Mutating a minibinder against a ribonuclease P protein

The target is the ribonuclease P protein component from Mangrovibacterium.

Target sequence: MGEFCLSKSDRLHSKKLIGELFEQGESFFVFPLKVVFLKASFDDGKAVKAAFSVSKRNFKRAVKRNYLKRLMREAYRLNRPALSSFLDERGEQLSVMFIYAAKELRDYQTVEKGMLKALDKLKLMLGDPE

Starting binder sequence: MSEIRKYMLKFWNSDVEYIKELFEENGDDDSEEVKKEEKEILDSILNFLLDILDEYENGDGFDIDFEE

Predicted structure:
Amino acid sequence: MGEFCLSKSDRLHSKKLIGELFEQGESFFVFPLKVVFLKASFDDGKAVKAAFSVSKRNFKRAVKRNYLKRLMREAYRLNRPALSSFLDERGEQLSVMFIYAAKELRDYQTVEKGMLKALDKLKLMLGDPE
Amino acid sequence: MSEIRKYMLKFWNSDVEYIKELFEENGDDDSEEVKKEEKEILDSILNFLLDILDEYENGDGFDIDFEE
């Protein structure tokens, strides 16, 4: 049953993504988010490929997890153009995972504030030579 | 133990050390709110790492959406 929600192809993709991010990536924390990122090379011309993750241990009900993923995705989507332009100007591409790391539900304003700071910090860490 | 588990343990230890350093800078602040915040952050990071392990072993740790 749970396997049908993620096909065999999806499982291999998720395992590969996790392995690459944790083997080679960097991370930081900006409340309420933990961010894991890695420079990448995509064949399709996209500057950024993002994932949005919610802990099943922290939020056992799917409706809460879907709510939090939607907040993170919307905050990212509305604010990503600055990051995409930054990467395009530098000829760089990025894989990033945003993880909701707070124990309680937070509203959109809180998530967006954290997302804005996270996006700014991504640009700082990618632009800093050391 | 697989390579993914090895990196998760290193990742866990690095996050714990980083958070302890942040809260040690507030070491004179024994307020219940600071102690609660410290515990909540550590618990959340632990749960995240356990979810990664569950996803790798059983495909059942994450609820993930993808956006481009």
């Amino acid at each position: 049953m749970g396997e049908f929600c993620l096909s065999k192809s999806d499982r291999l993709h998720s395992k590969k993504l996790i392995g690459e991010l944790f083997e080679q990536g960097e991370s930081f924390f900006v409340f309420p988010l933990k961010v894991v990122f890695l420079k990448a090379s995509f064949d399709d011309g996209k500057a950024v490929k993002a994932a949005f993750s919610v802990s099943k241990r922290n939020f056992k009900r799917a409706v809460k997890r879907n709510y939090l993923k939607r907040l993170m995705r919307e905050a990212y989507r509305l604010n990503r153009p600055a990051l995409s332009s930054f990467l395009d100007e530098r000829g760089e591409q990025l894989s990033v995972m945003f993880i909701y790391a707070a124990k309680e539900l937070r509203d959109y304003q809180t998530v967006e504030k954290g997302m804005l700071k996270a996006l700014d910090k991504l640009k700082l860490m990618l632009g800093d030579p050391e | 133990m697989s390579e993914i588990r090895k990196y998760m343990l290193k990742f866990w230890n690095s996050d714990v050390e980083y958070i302890k350093e942040l809260f040690e800078e507030n070491g004179d602040d024994d307020s219940e709110e600071v102690k609660k915040e410290e515990k909540e952050i550590l618990d959340s990071i632990l749960n995240f790492l356990l979810d990664i392990l569950d996803e790798y072993e059983n495909g059942d740790g994450f609820d993930i959406d993808f956006e481009e």

Every structure and binding outcome here comes from computation, not from experiment.

Is complex formation with the target favoured or disfavoured by the binder mutations Asp51Glu and Phe66Arg?

Prediction: Neither; formation is about unchanged. Originally, binder Asp51 hydrogen bonds to target Ser55 and forms a salt bridge with Arg57, while binder Phe66 rests on target Ala51. The variant cannot be placed reliably, so its contacts offer no explanation. The starting design remains the reference, the best design so far, on which each variant is built and judged.

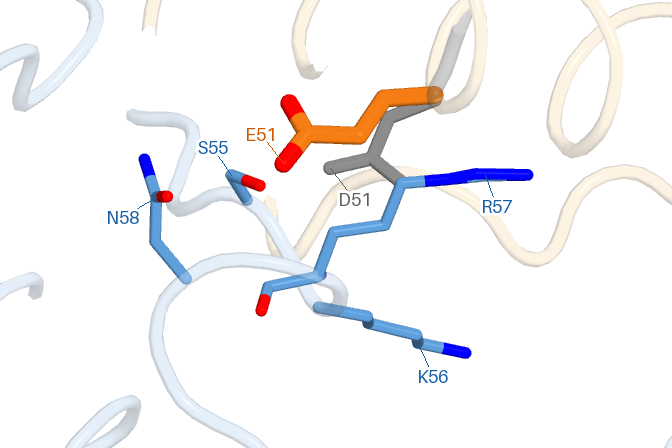
Asp51Glu is overlaid on the earlier pose, with the old side chain gray, the new one orange, and target Ser55, Lys56, Arg57 and Asn58 blue. Dashes in these pictures mark polar contacts in a single prediction; only those that persist from model to model count as bonds in the text.

What happens to binding in the Glu3Lys variant?

Prediction: It likely stays put. Neither side chain at this first-helix position holds a steady contact with the target, which may be why reversing the charge matters little. The mutation is not kept.

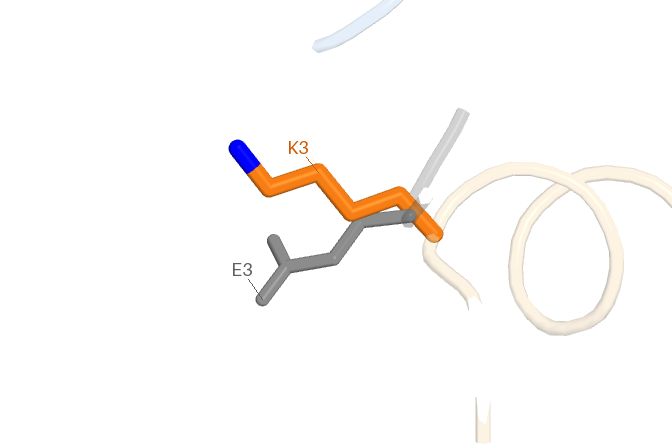
Glu3Lys is shown with no target residue near enough to draw.

Does combining Tyr7Arg, Asp51Glu, Asp60Asn and Phe66Met improve binding to the target?

Prediction: No, it is roughly neutral. Binder Arg7 lies against target Phe22 and Glu23, as the tyrosine does. Binder Glu51 keeps the hydrogen bond to target Ser55, but the salt bridges from positions 51 and 60 disappear. Position 66 trades target Ala51 for Ile18, and new contacts elsewhere may offset the losses. The reference stands.

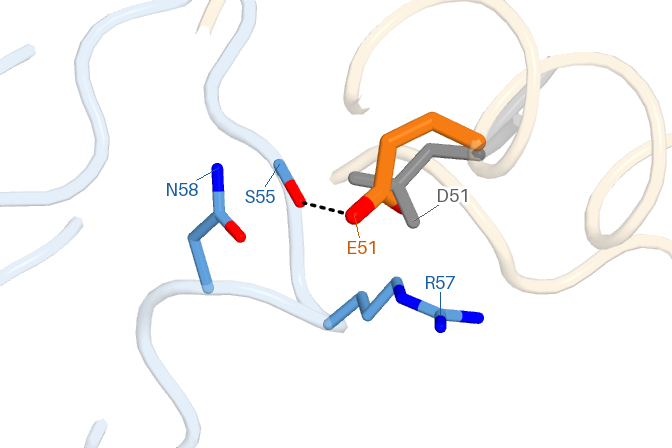
Asp51Glu appears with target Ser55, Arg57 and Asn58, the old binder overlaid on the new pose.

Is complex formation favoured or disfavoured by Glu40Lys with Ile64Val?

Prediction: Neither. In the binder's second helix, Lys40 replaces a like-charge encounter with target Glu104 by a salt bridge. In its strand, the shorter Val64 only grazes target Ser53, which isoleucine packs against. The effects may cancel, and neither mutation is kept.

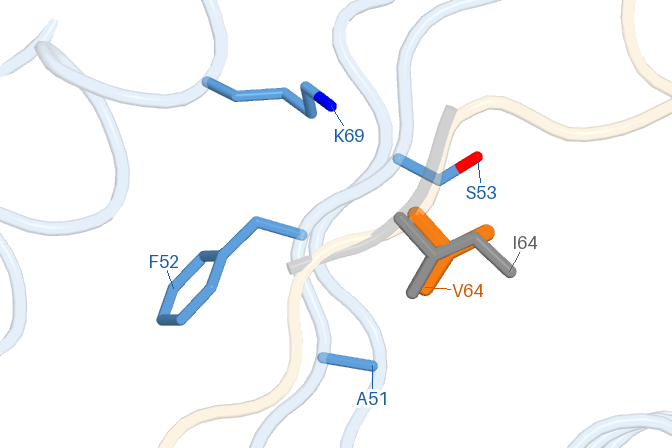
Ile64Val appears with target Ala51, Phe52, Ser53 and Lys69.

What happens to binding in the Ile52Val variant?

Prediction: It likely stays put. Both side chains reach from the second helix to target Phe22, suggesting that isoleucine's extra carbon is dispensable. The reference is unchanged.

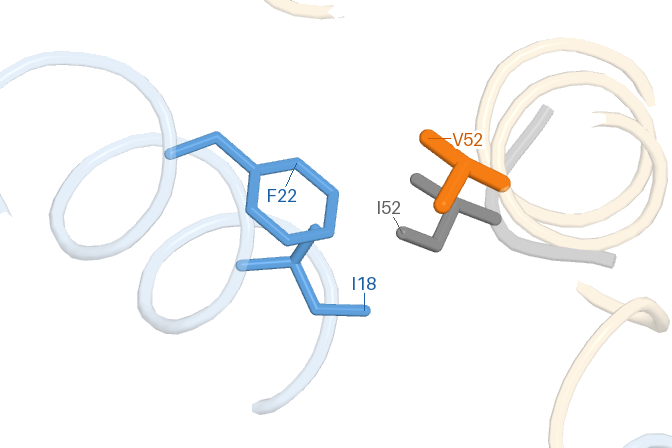
Ile52Val appears beside target Ile18 and Phe22.

Does Phe66Pro improve binding to the target?

Prediction: Yes. This loop residue, just past the binder's strand, moves from target Ala51 to His13. Binder Ile41 and Ile64 gain packing on target Phe31 and Met97, respectively, although some other contacts fade. Proline restricts the backbone and may steady the end of the strand that pairs with the target. This variant becomes the reference.

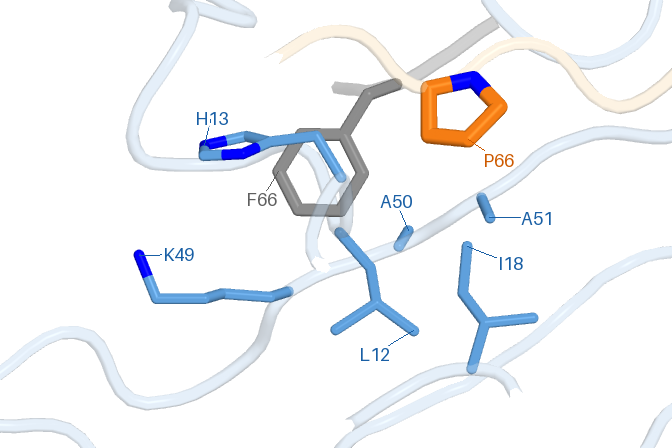
Phe66Pro appears among target residues including His13, Ile18 and Ala51.

Is complex formation favoured or disfavoured by Ser14Tyr?

Prediction: Disfavoured. In the reference, Ser14 of the first helix hydrogen bonds to target Ser27 and Lys34. The variant has no dependable modelled position, so crowding by the large ring is only a possible explanation. Serine stays.

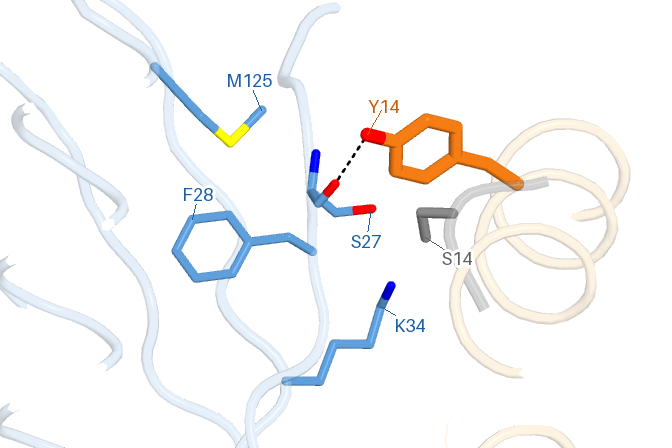
Ser14Tyr appears with target Ser27, Phe28, Lys34 and Met125.

What happens to binding in the Glu67Asp variant?

Prediction: It likely stays put. Glu67, in the binder's tail, has no lasting partner, whereas aspartate forms a salt bridge with target Arg73. Meanwhile, binder Pro66 leaves target His13, perhaps offsetting that gain. The mutation is dropped.

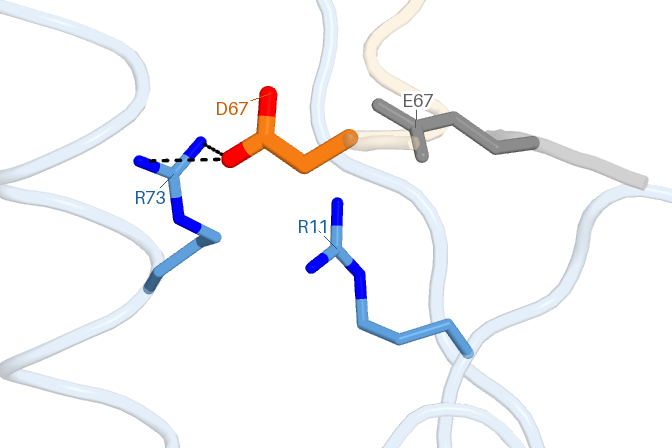
Glu67Asp appears with target Arg11 and Arg73, the old binder overlaid on the new pose.

Does Glu67Lys improve binding to the target?

Prediction: No, it is roughly neutral. The previously unengaged position now brings a positive charge near target Lys69. A mobile, solvated tail could explain why either charge is tolerated. The reference keeps Glu67.

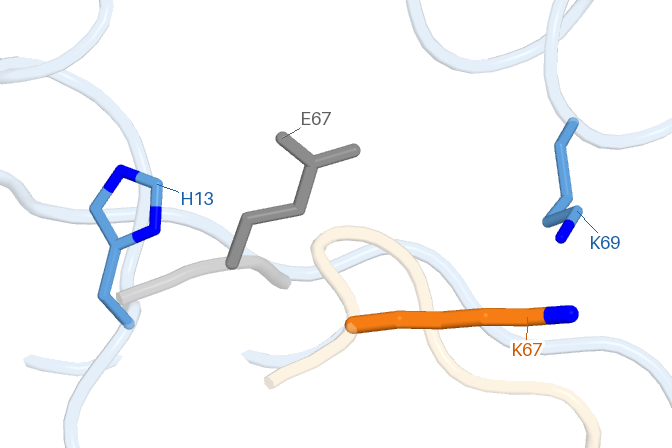
Glu67Lys appears with target His13 and Lys69.

Is complex formation favoured or disfavoured by Asn47Thr with Glu68Gln?

Prediction: Favoured. In the second helix, Asn47 only brushes target Arg57 and Asn58, while threonine settles against both. At the binder's end, uncharged Gln68 reaches target Ile18, where glutamate has no stable contact. Binder Glu40 also gains a hydrogen bond to the backbone of target Lys103. Either mutation could be responsible, and both enter the reference.

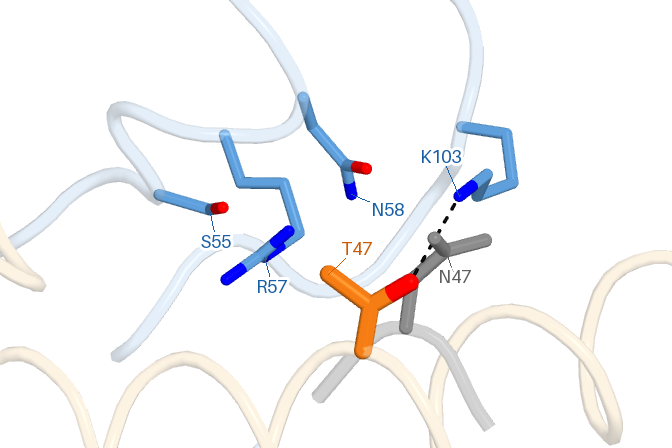
Asn47Thr appears with target Ser55, Arg57, Asn58 and Lys103.

What happens to binding in the Tyr7Asn variant?

Prediction: It likely goes up. Tyr7, in the first helix, leans on target Glu23. Asparagine keeps that contact, adds Gln24, and hydrogen bonds to the backbone of target Phe22 and Gly25. Binder Ile4 also meets target Phe22 and Glu23. A short amide seems to suit this exposed backbone better than a bulky ring. The reference now carries Asn7.

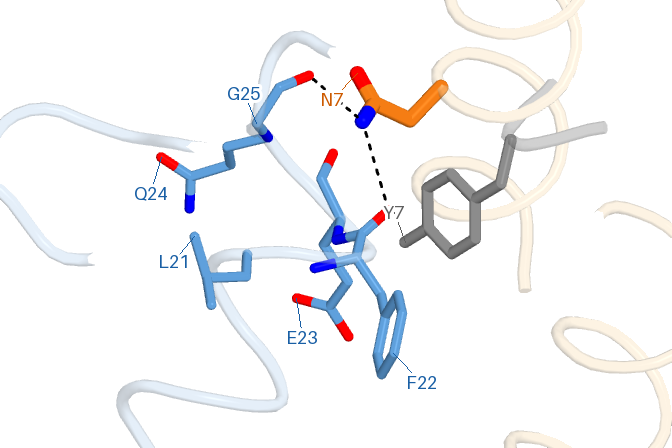
Tyr7Asn appears beside target Leu21 through Gly25.

Does Asp43Lys with Phe48Leu improve binding to the target?

Prediction: No, it makes modelled binding far worse. Both sit in the second helix. Position 43 still touches target Lys103, but now shares its charge. Leu48 retains target Lys34 and Ile99 but exchanges Val36 for Phe29, and binder Ile4 and Asn7 lose contacts too. Repulsion, poorer filling of a hydrophobic patch, or both may be responsible. Neither mutation is kept.

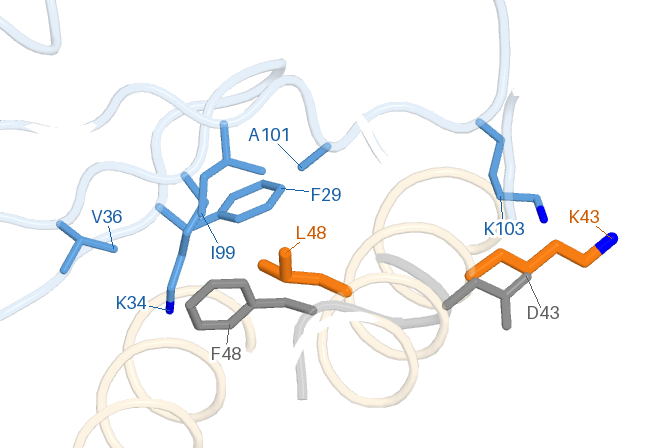
Phe48Leu and Asp43Lys appear with target Phe29, Lys34, Val36, Ile99, Ala101 and Lys103.

Is complex formation favoured or disfavoured by combining Glu3Lys, Ile52Thr, Glu55Trp and Phe62Tyr?

Prediction: Favoured. Glu55, late in the second helix, scarcely reaches target Phe22, whereas tryptophan spreads across target Lys15, Ile18, Gly19 and Phe22. Binder Tyr56 gains a hydrogen bond to target Glu23. The other mutated positions keep their partners, with binder Lys3 now opposite in charge to target Glu23. Covering nonpolar surface with the indole ring is a plausible cause, but no variant isolates it. All four mutations join the reference.

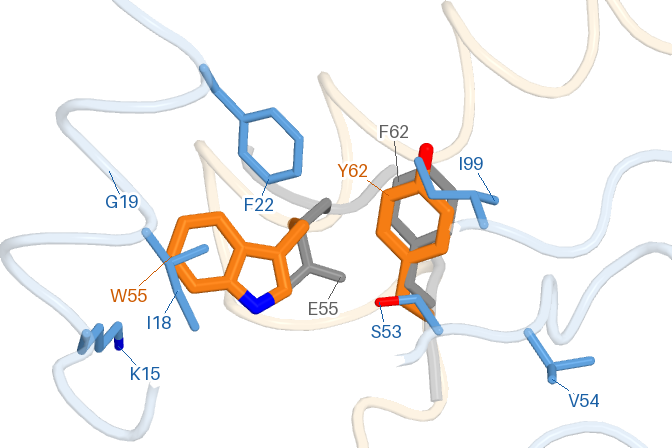
Phe62Tyr and Glu55Trp appear with target residues including Lys15, Ile18, Phe22, Ser53 and Ile99.

What happens to binding in the Gly61Leu variant?

Prediction: It likely goes down sharply. Gly61, in the loop before the binder's strand, shares a backbone hydrogen bond with target Lys56. Leucine holds no steady contact, and the salt bridge from binder Asp60 to that lysine also goes. Glycine may allow a backbone shape that leucine cannot easily adopt. It stays in the reference.

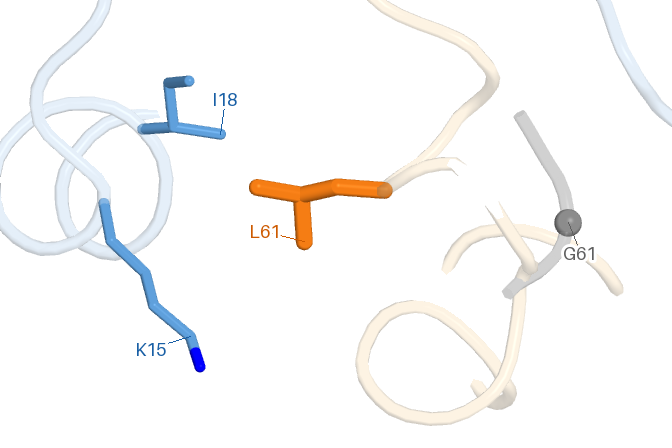
Gly61Leu appears with target Lys15 and Ile18, the old binder overlaid on the new pose.

Does combining Asn7Ser, Ser14Glu, Tyr56Ser and Glu67Leu improve binding to the target?

Prediction: No, binding is expected to be far worse. In the reference, binder Asn7 and Ser14 hydrogen bond to the target backbone and Tyr56 to target Glu23, while binder Glu67 is unengaged. Disrupting those bonds could explain the drop, but the variant's placement is too uncertain to tell. All four mutations are discarded.

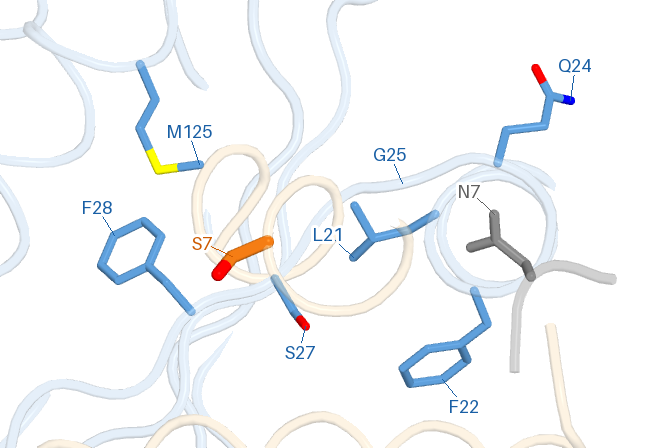
Asn7Ser is overlaid on the earlier pose, with target residues including Phe22, Gln24 and Gly25.

Is complex formation favoured or disfavoured by Phe11Trp?

Prediction: Disfavoured. Phe11, in the first helix, nestles among target Phe22, Gly25, Glu26, Ser27 and Val36. Tryptophan adds a hydrogen bond to the Gly25 backbone but gives up Glu26 and Val36, and binder Lys10 loses its bonds to the backbone of target Gln24 and Gly25. The larger ring probably disturbs a close fit. Phenylalanine stays.

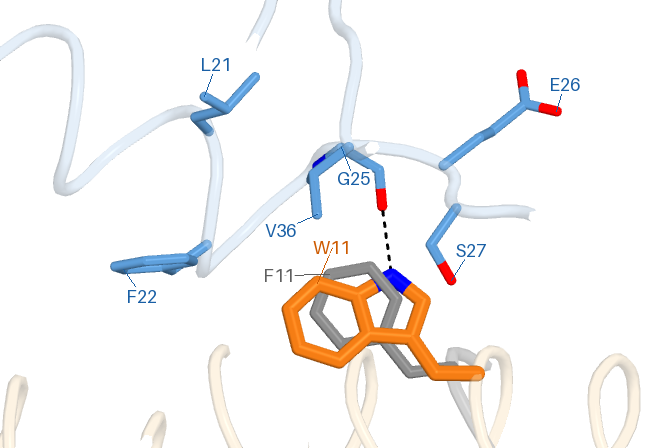
Phe11Trp appears with target Leu21, Phe22, Gly25, Glu26, Ser27 and Val36.

The best design overall carries Glu3Lys, Tyr7Asn, Asn47Thr, Ile52Thr, Glu55Trp, Phe62Tyr, Phe66Pro and Glu68Gln. It is predicted to bind far better than the start, and its interface is modelled with confidence.

Final binder sequence: MSKIRKNMLKFWNSDVEYIKELFEENGDDDSEEVKKEEKEILDSILTFLLDTLDWYENGDGYDIDPEQ

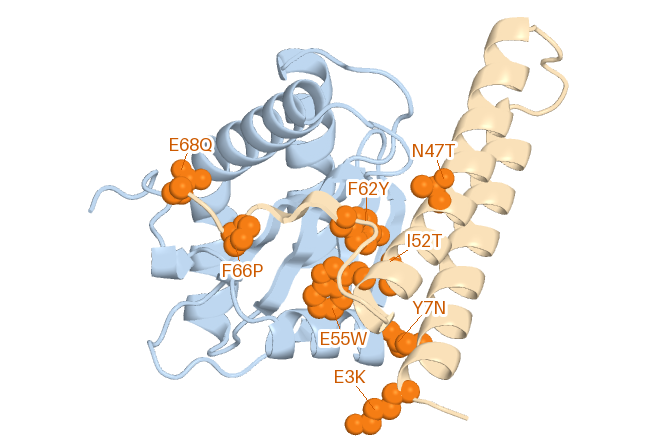
The final complex shows the target in pale blue and the binder in pale orange, with side chains that differ from the start as orange spheres.

The predictions favour a binder that covers target Ile18, Phe22, Val36 and Ile99 with aromatic side chains, here Phe11, Phe48, Trp55 and Tyr62. Beside these, they favour compact polar residues at binder positions 7 and 14, which join Lys10 in hydrogen bonding to the target backbone between Phe22 and Ser27. They also favour Gly61 and Pro66 flanking the binder strand that pairs with target Phe52 and Val54.

In the favoured model, acidic side chains meet the target's basic surface: binder Asp15 pairs with target Lys34, Asp43 with Lys103, Asp51 and Asp54 with Arg57, Asp60 with Lys56, Asp63 with Arg65 and Lys69, and Asp65 with Arg11 and Arg73. An added salt bridge does not guarantee a predicted gain, however, and binder position 67 tolerates either charge.

The predictions argue against tryptophan at binder position 11, tyrosine at 14 and leucine at 61. They also disfavour Asp43Lys together with Phe48Leu, and the combined replacement of Asn7, Ser14, Tyr56 and Glu67, though the individual costs in those groups remain unresolved.